# Fitting a helical minibinder to a CBM2 domain-containing protein

A surface of strands and loops that mixes aromatic rings, polar groups and charges poses an awkward chemical problem. A binder has to cover the nonpolar parts while replacing the hydrogen bonds that the polar parts would otherwise make with water. The surface here belonged to a CBM2 domain-containing protein from Plantactinospora, and the sequence may represent just one domain of it.

Target sequence: MQPWRRFVGTLLAATGTVALAFAGPAAAAPRASADLAAIACRSEYQLSNVWQGGFTGSVKVTNTGTQPIEDWRLAFDLAPTTARITQAWNGLLISFYAPVRINAPRWAEDLAPGQAHEIGFSGEFVGEQSAVWISNVKLNDTPCSYT

The binder was a 64-residue minibinder with two helices joined by a loop.

Starting binder sequence: NEKIEKIKNKLQNKIQLMIKIIQSQIEEAKEKGFSQEELKDMIKFEIENFIFQSIHMIIDILLE

Folding the sequences together gives this model.
Amino acid sequence: MQPWRRFVGTLLAATGTVALAFAGPAAAAPRASADLAAIACRSEYQLSNVWQGGFTGSVKVTNTGTQPIEDWRLAFDLAPTTARITQAWNGLLISFYAPVRINAPRWAEDLAPGQAHEIGFSGEFVGEQSAVWISNVKLNDTPCSYT
Amino acid sequence: NEKIEKIKNKLQNKIQLMIKIIQSQIEEAKEKGFSQEELKDMIKFEIENFIFQSIHMIIDILLE
């Protein structure tokens, strides 16, 4: 099983360039200390399989900030509303329904700047469904950008 | 009796998935250079995680 097939190519170059260009003009305006921008994240969701009443997926979270994210806590909502997580790995499943909450495992508690961690899960839903997705992804209460 | 059968079926499926996931994690962790102690700790964590999730499921079914 190889759920970690990477999307490394074009997205890295495009996102990096856009972020740098946007930061330049904003630096002229008076704003609060950049320390608050030091915490940022990106999420990438993958639905691996869907079958009658069940699904398997994963989310990869990346620290896109300049500071480490320590003892990370992942949160997200599920759609459809009948969906729930019933099993998780690479993370401690704390809350099974929206908001789903998954805490860091003790062997991967921190995310250094640029570091990513992929959390896997399976779950259930009621009725006929062709897809399950997540929204409102947060890492340590910081909303993540979604890819 | 009906609840017991439901619990048995769900638990069998969860165990099968857990074993497959742990086997995959072991191979990935070896590629990342985890020591034997680190591998053991990772496996213990995943089993504890599984037990917690299974207890939750069992309680929910029994309280239906």
């Amino acid at each position: 099983m190889q759920p970690w097939r990477r999307f490394v190519g074009t997205l890295l170059a495009a996102t990096g360039t856009v972020a740098l260009a946007f930061a330049g003009p904003a630096a002229a305006a008076p704003r609060a200390s950049a320390d608050l921008a030091a915490i940022a994240c990106r999420s990438e969701y993958q639905l691996s399989n869907v079958w009658q009443g069940g699904f398997t997926g994963s989310v990869k979270v990346t620290n896109t900030g300049t500071q480490p994210i320590e003892d990370w806590r992942l949160a997200f909502d599920l759609a459809p509303t009948t969906a729930r997580i019933t099993q998780a790995w690479n993370g401690l499943l704390i809350s099974f329904y929206a908001p789903v909450r998954i805490n860091a495992p003790r062997w991967a508690e921190d995310l250094a700047p640029g570091q990513a961690h992929e959390i896997g899960f399976s779950g259930e839903f009621v009725g006929e469904q062709s897809a399950v997705w997540i929204s409102n992804v947060k890492l340590n209460d910081t909303p993540c950008s979604y890819t | 009796n009906e609840k017991i059968e439901k619990i048995k079926n769900k638990l069998q499926n969860k165990i099968q998935l857990m074993i497959k996931i742990i086997q995959s994690q072991i191979e990935e962790a070896k590629e990342k250079g985890f020591s034997q102690e680190e591998l053991k700790d990772m496996i213990k964590f995943e089993i504890e995680n599984f037990i917690f999730q299974s207890i939750h499921m069992i309680i929910d079914i029994l309280l239906e």

All structures and binding effects described here were computed, and none was measured. Each round made one or more substitutions in the baseline, meaning the best design up to that point, and was judged against it. The starting design had no reliably predicted placement on the target.

## The two helices

Round 1 changed K to E at position 14, and predicted binding suffered. The substitution reversed a charge on the binder's first helix. Neither version settled into a dependable pose, so no contacts could explain the drop, and the starting design remained the baseline.

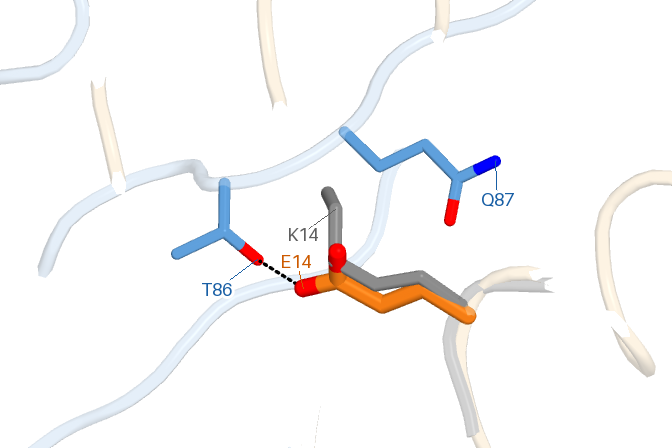
K to E at position 14 near target T86 and Q87, with the old binder laid onto the new pose, the old side chain gray, the new one orange and the target's residues blue. The close-ups each come from a single predicted structure, whose polar contacts are dashed; a bond that most other predictions lack is treated as absent in the text.

Round 2 combined E to Q at position 28, D to L at position 41 and E to T at position 46, and was classed as reducing predicted affinity. It removed acidic groups from both helices. The placement stayed uncertain, and the loss could not be pinned on any one substitution.

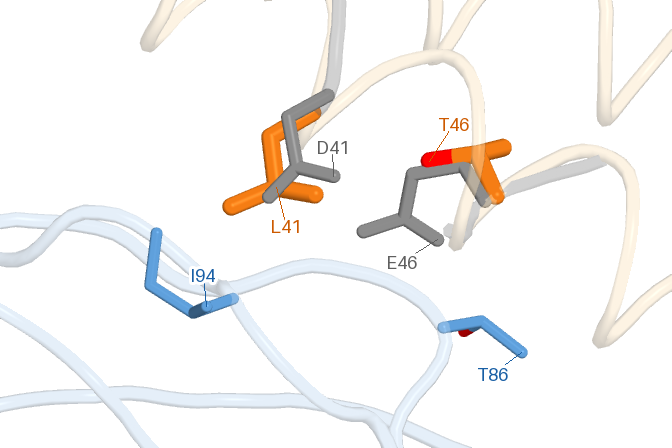
E to T at position 46 and D to L at position 41 with target T86 and I94, the old binder laid onto the new pose.

With E to Q at position 46 in round 3, modelled affinity was compromised. Glutamine kept the shape of this second-helix glutamate without its charge. That hinted at a use for the carboxylate, although there was no trustworthy pose to show one.

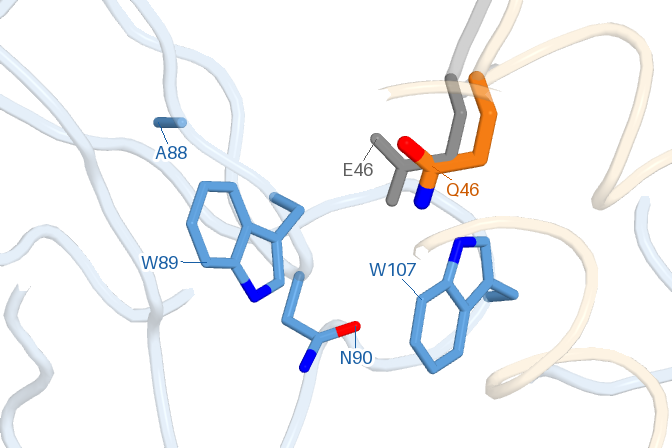
E to Q at position 46 with target A88, W89, N90 and W107.

Round 4 made I to V at position 21, Q to M at position 25 and D to S at position 41, and computed affinity stayed roughly flat. The first helix received a smaller branched side chain and lost an amide, while the second lost a charge. With the binder still unplaced, this said little about any of these positions, and the baseline stood.

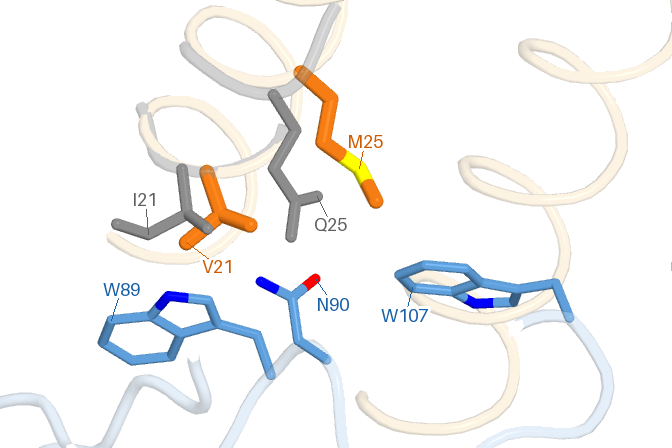
I to V at position 21 and Q to M at position 25 with target W89, N90 and W107, the old binder laid onto the new pose.

The round 5 variant, with K to R at position 10, D to L at position 41 and M to L at position 42, lost predicted affinity. It kept a positive charge on the first helix and put adjacent leucines on the second. No credible pose emerged to explain the result.

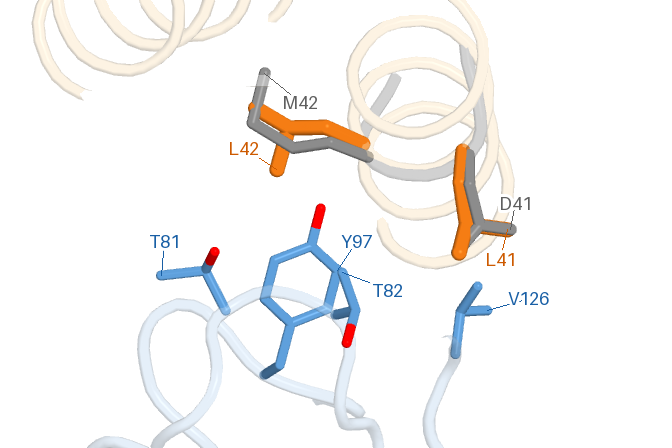
D to L at position 41 and M to L at position 42 with target T81, T82, Y97 and V126, the old binder laid onto the new pose.

Round 6 tried K to R at position 10, I to V at position 21 and E to Y at position 48, and binding was predicted to suffer. The first two substitutions were conservative, and the third traded a second-helix acid for an aromatic ring. Their effects could not be separated, and the binder's position remained unresolved.

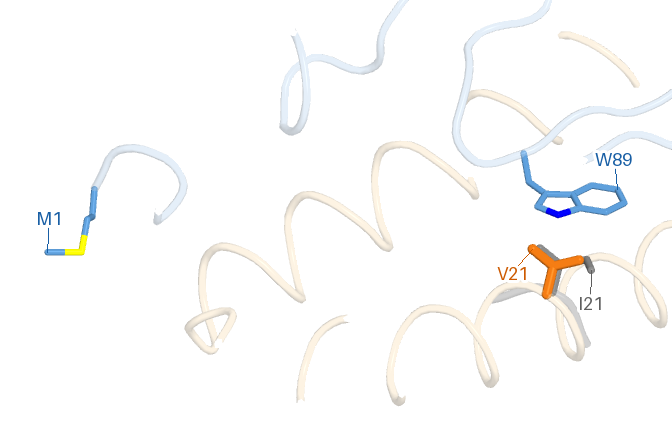
I to V at position 21 with target M1 and W89.

## The connecting loop and the aromatic surface

In round 7, F to W at position 34 was classed as enhancing predicted affinity. Where the phenylalanine design had lacked a reliable pose, the variant had one, with W34 in the binder's loop resting against target W107. The larger indole ring plausibly offered enough surface to hold that end of the binder in place. This variant became the baseline.

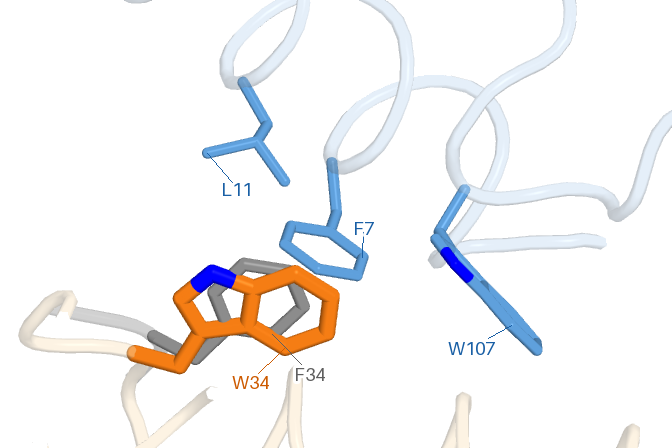
F to W at position 34 with target F7, L11 and W107, the old binder laid onto the new pose.

For L to F at position 17 in round 8, modelled affinity was essentially unaltered. On the first helix, leucine had lain against target Q87 and W89, whereas phenylalanine kept only the W89 contact. Elsewhere, binder E38 gained a salt bridge to target R6. An aromatic ring appeared to offer no net advantage here, and the baseline kept leucine.

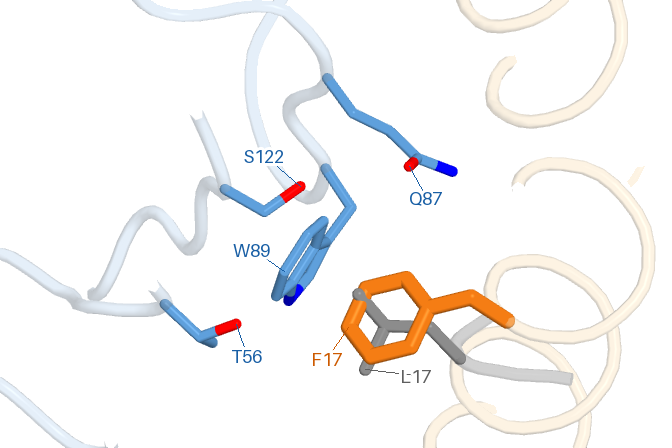
L to F at position 17 with target T56, Q87, W89 and S122.

Round 9 changed F to Y at position 45, and computed affinity went down. The second-helix phenylalanine had nestled among target L92, P105, R106 and W107, but with tyrosine the pose was no longer dependable. The only addition was a hydroxyl, which suggested that this spot lacked either the room or a hydrogen-bond partner for it.

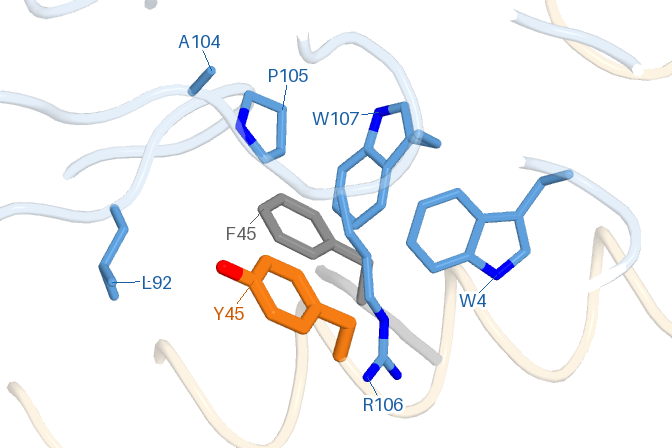
F to Y at position 45 with target W4, L92, A104, P105, R106 and W107.

## Around the target's Q87 strand

The round 10 variant, K to M at position 14, gained a great deal of predicted affinity. Lysine had packed against target Q87 and hydrogen-bonded to the backbone of target T86. Methionine gave up the T86 bond but kept the packing, along with a backbone hydrogen bond to Q87.

A likely reading was that a charge cost more to shield from water here than its hydrogen bond repaid. That would also fit the poor showing of glutamate in round 1, though that variant had no firm pose. M14 was carried forward.

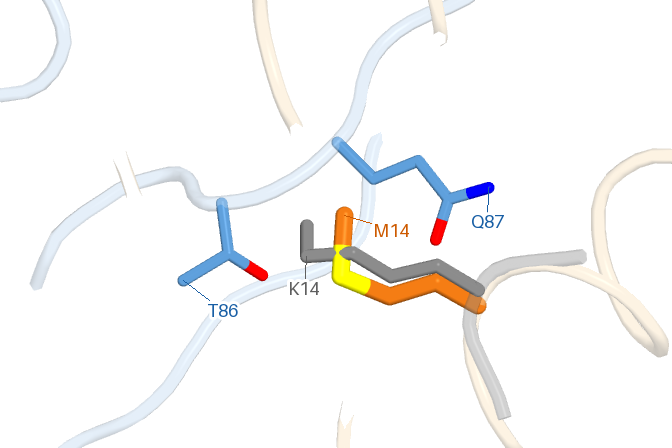
K to M at position 14 with target T86 and Q87.

Round 11 paired E to F at position 38 with F to N at position 50, and predicted binding suffered. Binder E38 had touched target Q2 and W4. Its replacement lay against target W107, while binder W34 lost its own contact with that ring, so the two aromatics may have competed. Position 50 only grazed target Q87 in either form, but its share of the loss could not be ruled out.

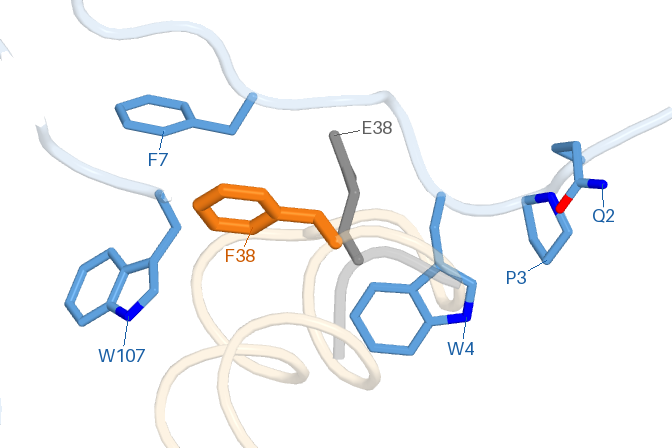
E to F at position 38 with target Q2, P3, W4, F7 and W107.

In round 12, K to H at position 10 was classed as strongly reducing predicted affinity. The lysine had formed a salt bridge with target E124, whereas the shorter, mostly neutral histidine merely brushed target Q87.

The interface shifted elsewhere too. Binder F50 gained packing on target Q87 and W89, and binder M57 on target R84. Lost were binder M14's backbone bond to target Q87, binder F45's contact with target G91 and binder E48's salt bridge to target R106. K10 therefore seemed to help hold the whole binder in register, and it was retained.

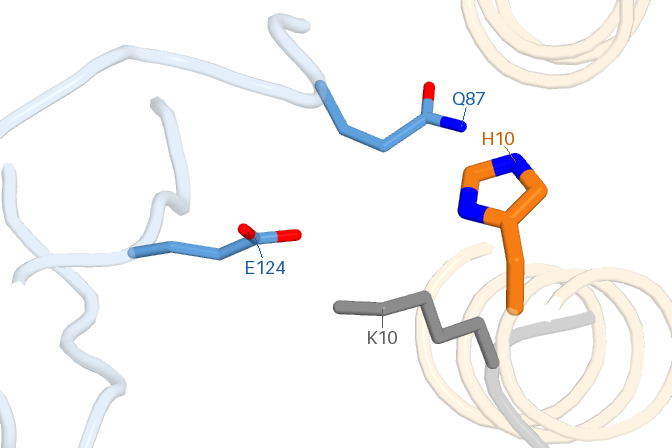
K to H at position 10 with target Q87 and E124.

With M to R at position 18 and K to E at position 32 in round 13, modelled affinity improved. Methionine had hardly reached target Q87. Arginine hydrogen-bonded to it and to the backbone of target A88, and also packed against target W89. Its flat guanidinium group, rich in hydrogen-bond donors, was well suited to a polar strand beside a ring.

Position 32 had no lasting target contact in either form, which made R18 the likelier contributor, though neither substitution was tested alone. Binder M14's backbone bond to target Q87 and binder N49's packing on target L92 dropped out. Both substitutions entered the baseline.

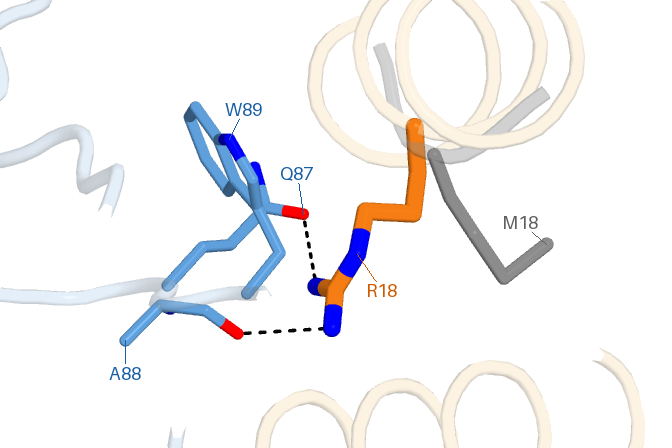
M to R at position 18 with target Q87, A88 and W89.

Round 14 made L to M at position 17 and R to K at position 18, and computed affinity fell sharply. Binder residue 17 moved from target W89 to target W51 and S122. Lysine kept the bond to the target's A88 backbone but lost arginine's contacts with Q87 and W89. The binder's M14 and N49 contacts lost in the previous round returned, without making up the difference. Uncovering W89 was a plausible cause, and both substitutions had a part in that.

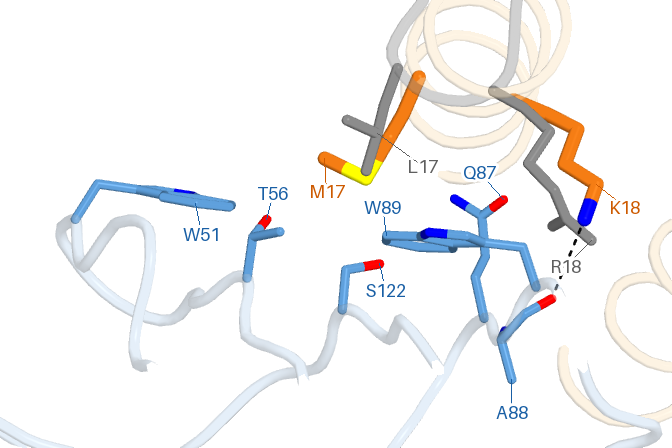
L to M at position 17 and R to K at position 18 with target W51, T56, Q87, A88, W89 and S122.

## Along the binder's second helix

The round 15 variant, K to Y at position 44, lost predicted affinity. Both side chains made only glancing contact with target R106. Farther away, binder F50 gained packing on target Q87 and binder R18 lost its packing on target W89. The local contacts did not explain the decline, and the baseline was unchanged.

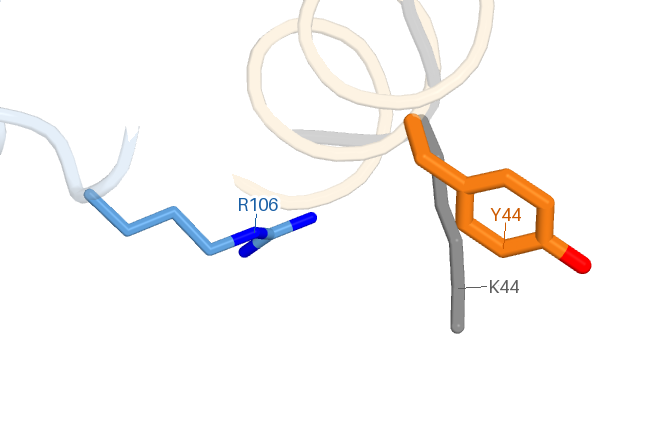
K to Y at position 44 with target R106.

Round 16 brought D to L at position 41, N to F at position 49 and H to I at position 56, and predicted binding suffered badly. In the baseline, binder D41 had formed a salt bridge with target R106, binder N49 had hydrogen-bonded to the backbone of target A88 and G91, and binder H56 had rested on target F96. The variant had no reliable pose. Nonpolar side chains could not reproduce those polar bonds, but the damage could not be assigned to one substitution.

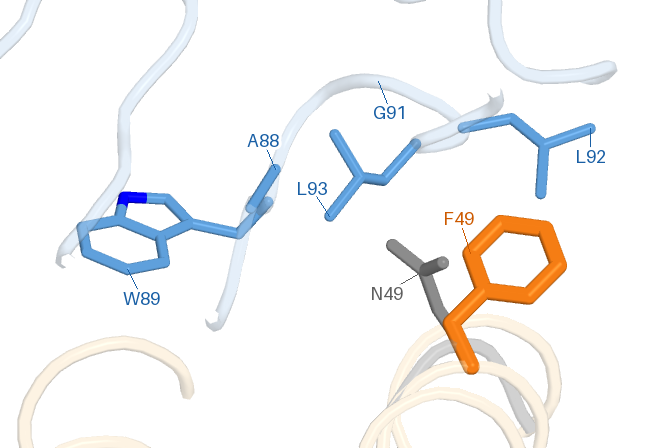
N to F at position 49 with target A88, W89, G91, L92 and L93, the variant laid onto the earlier design's pose.

In round 17, E to W at position 46 together with N to S at position 49 was classed as greatly reducing predicted affinity. Binder E46 had packed on target W89 and hydrogen-bonded to the backbone of target N90, and the variant could no longer be placed with confidence. Tryptophan may have been too bulky, or serine too short to bridge target A88 and G91. The backbone bond also offered a possible reason for round 3, since glutamine is a weaker acceptor than glutamate.

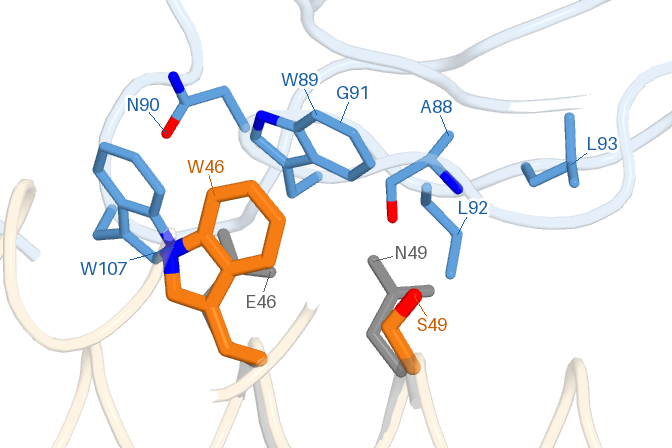
N to S at position 49 and E to W at position 46 with target A88, W89, N90, G91, L92, L93 and W107, the variant laid onto the earlier design's pose.

For E to K at position 32 and N to D at position 49 in round 18, modelled affinity was severely compromised. The pose again became uncertain. Binder E32 had made no persistent target contact, and lysine there had been compatible with a pose in earlier baselines, so suspicion fell mainly on position 49. Aspartate matches asparagine in size but cannot donate a hydrogen bond to a backbone carbonyl. A need for the amide would fit every replacement tried there, although none was tried alone.

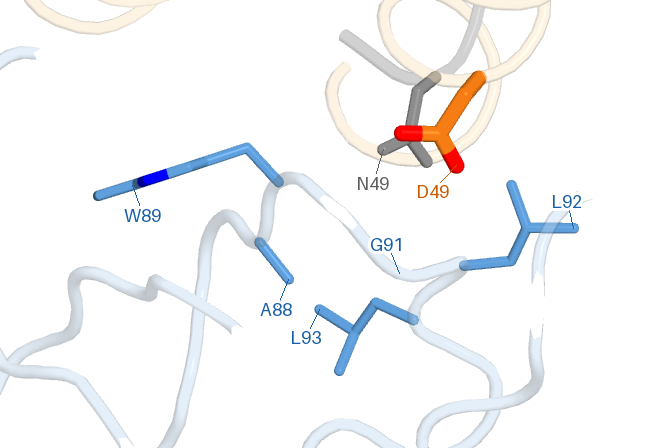
N to D at position 49 with target A88, W89, G91, L92 and L93.

Round 19 combined E to K at position 28, K to E at position 44 and D to E at position 60, and computed affinity went up. Binder residue 28 stayed clear of steady contact, and residue 44 still only skimmed target R106, though now with the opposite charge. The longer acid at position 60 kept the salt bridge to target R84 and added a hydrogen bond to target Y97. Binder D41 also gained a backbone hydrogen bond to target R106. Extra reach and better charge matching could both have helped, and all three substitutions were kept.

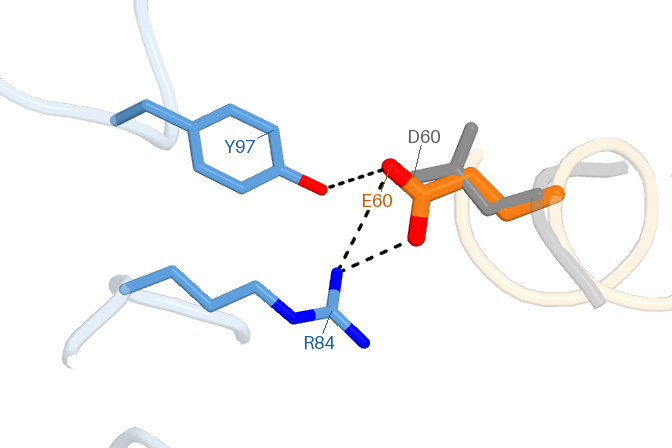
D to E at position 60 with target R84 and Y97.

## The interface as a whole

The round 19 design was the best overall, with a confidently modelled interface and far stronger predicted binding than the start. It differed from the starting binder by carrying M14, R18, K28, E32, W34, E44 and E60.

Final binder sequence: NEKIEKIKNKLQNMIQLRIKIIQSQIEKAKEEGWSQEELKDMIEFEIENFIFQSIHMIIEILLE

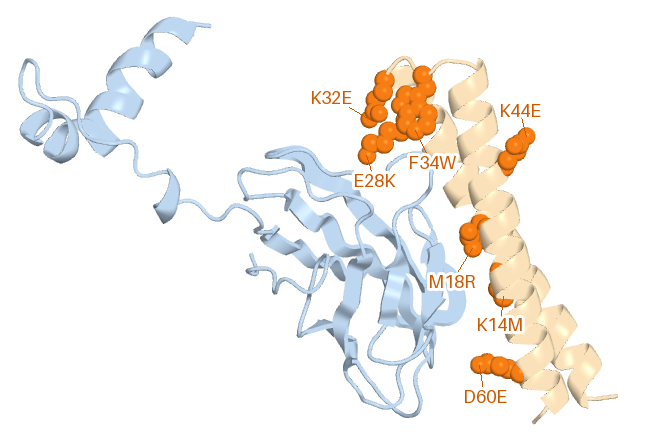
The whole final complex, with the target pale blue, the binder pale orange and the side chains that differ from the start as orange spheres.

The predictions favored a binder that covered both of the site's tryptophans. Binder W34, M42 and F45 lay against target W107, while binder L17, R18, I21 and E46 lay against target W89. Single substitutions supported tryptophan at position 34, phenylalanine over tyrosine at 45, and either leucine or phenylalanine at 17. Beside target Q87, they supported uncharged methionine at binder position 14.

The predictions also favored specific polar partners for the target's backbone from A88 to G91. These were arginine at binder position 18, glutamate at 46 and asparagine at 49, with the evidence coming mostly from combined substitutions. Binder Q25 and Q53 added hydrogen bonds in this region, and binder F52 and H56 covered target F96, but their individual value was not established.

Around the edges, the predictions favored complementary charges. Binder K10 paired with target E124 despite the nearby positive charge of target R84. Binder D41 and E48 paired with target R106, and binder E60 reached target R84 and Y97.

In the binder, the predictions argued against a charge at position 14, histidine at 10 and tyrosine at 44 or 45. Less directly, they argued against a rival aromatic at 38, lysine at 18, leucine in place of the acid at 41, and any loss of the carboxylate at 46 or the amide at 49.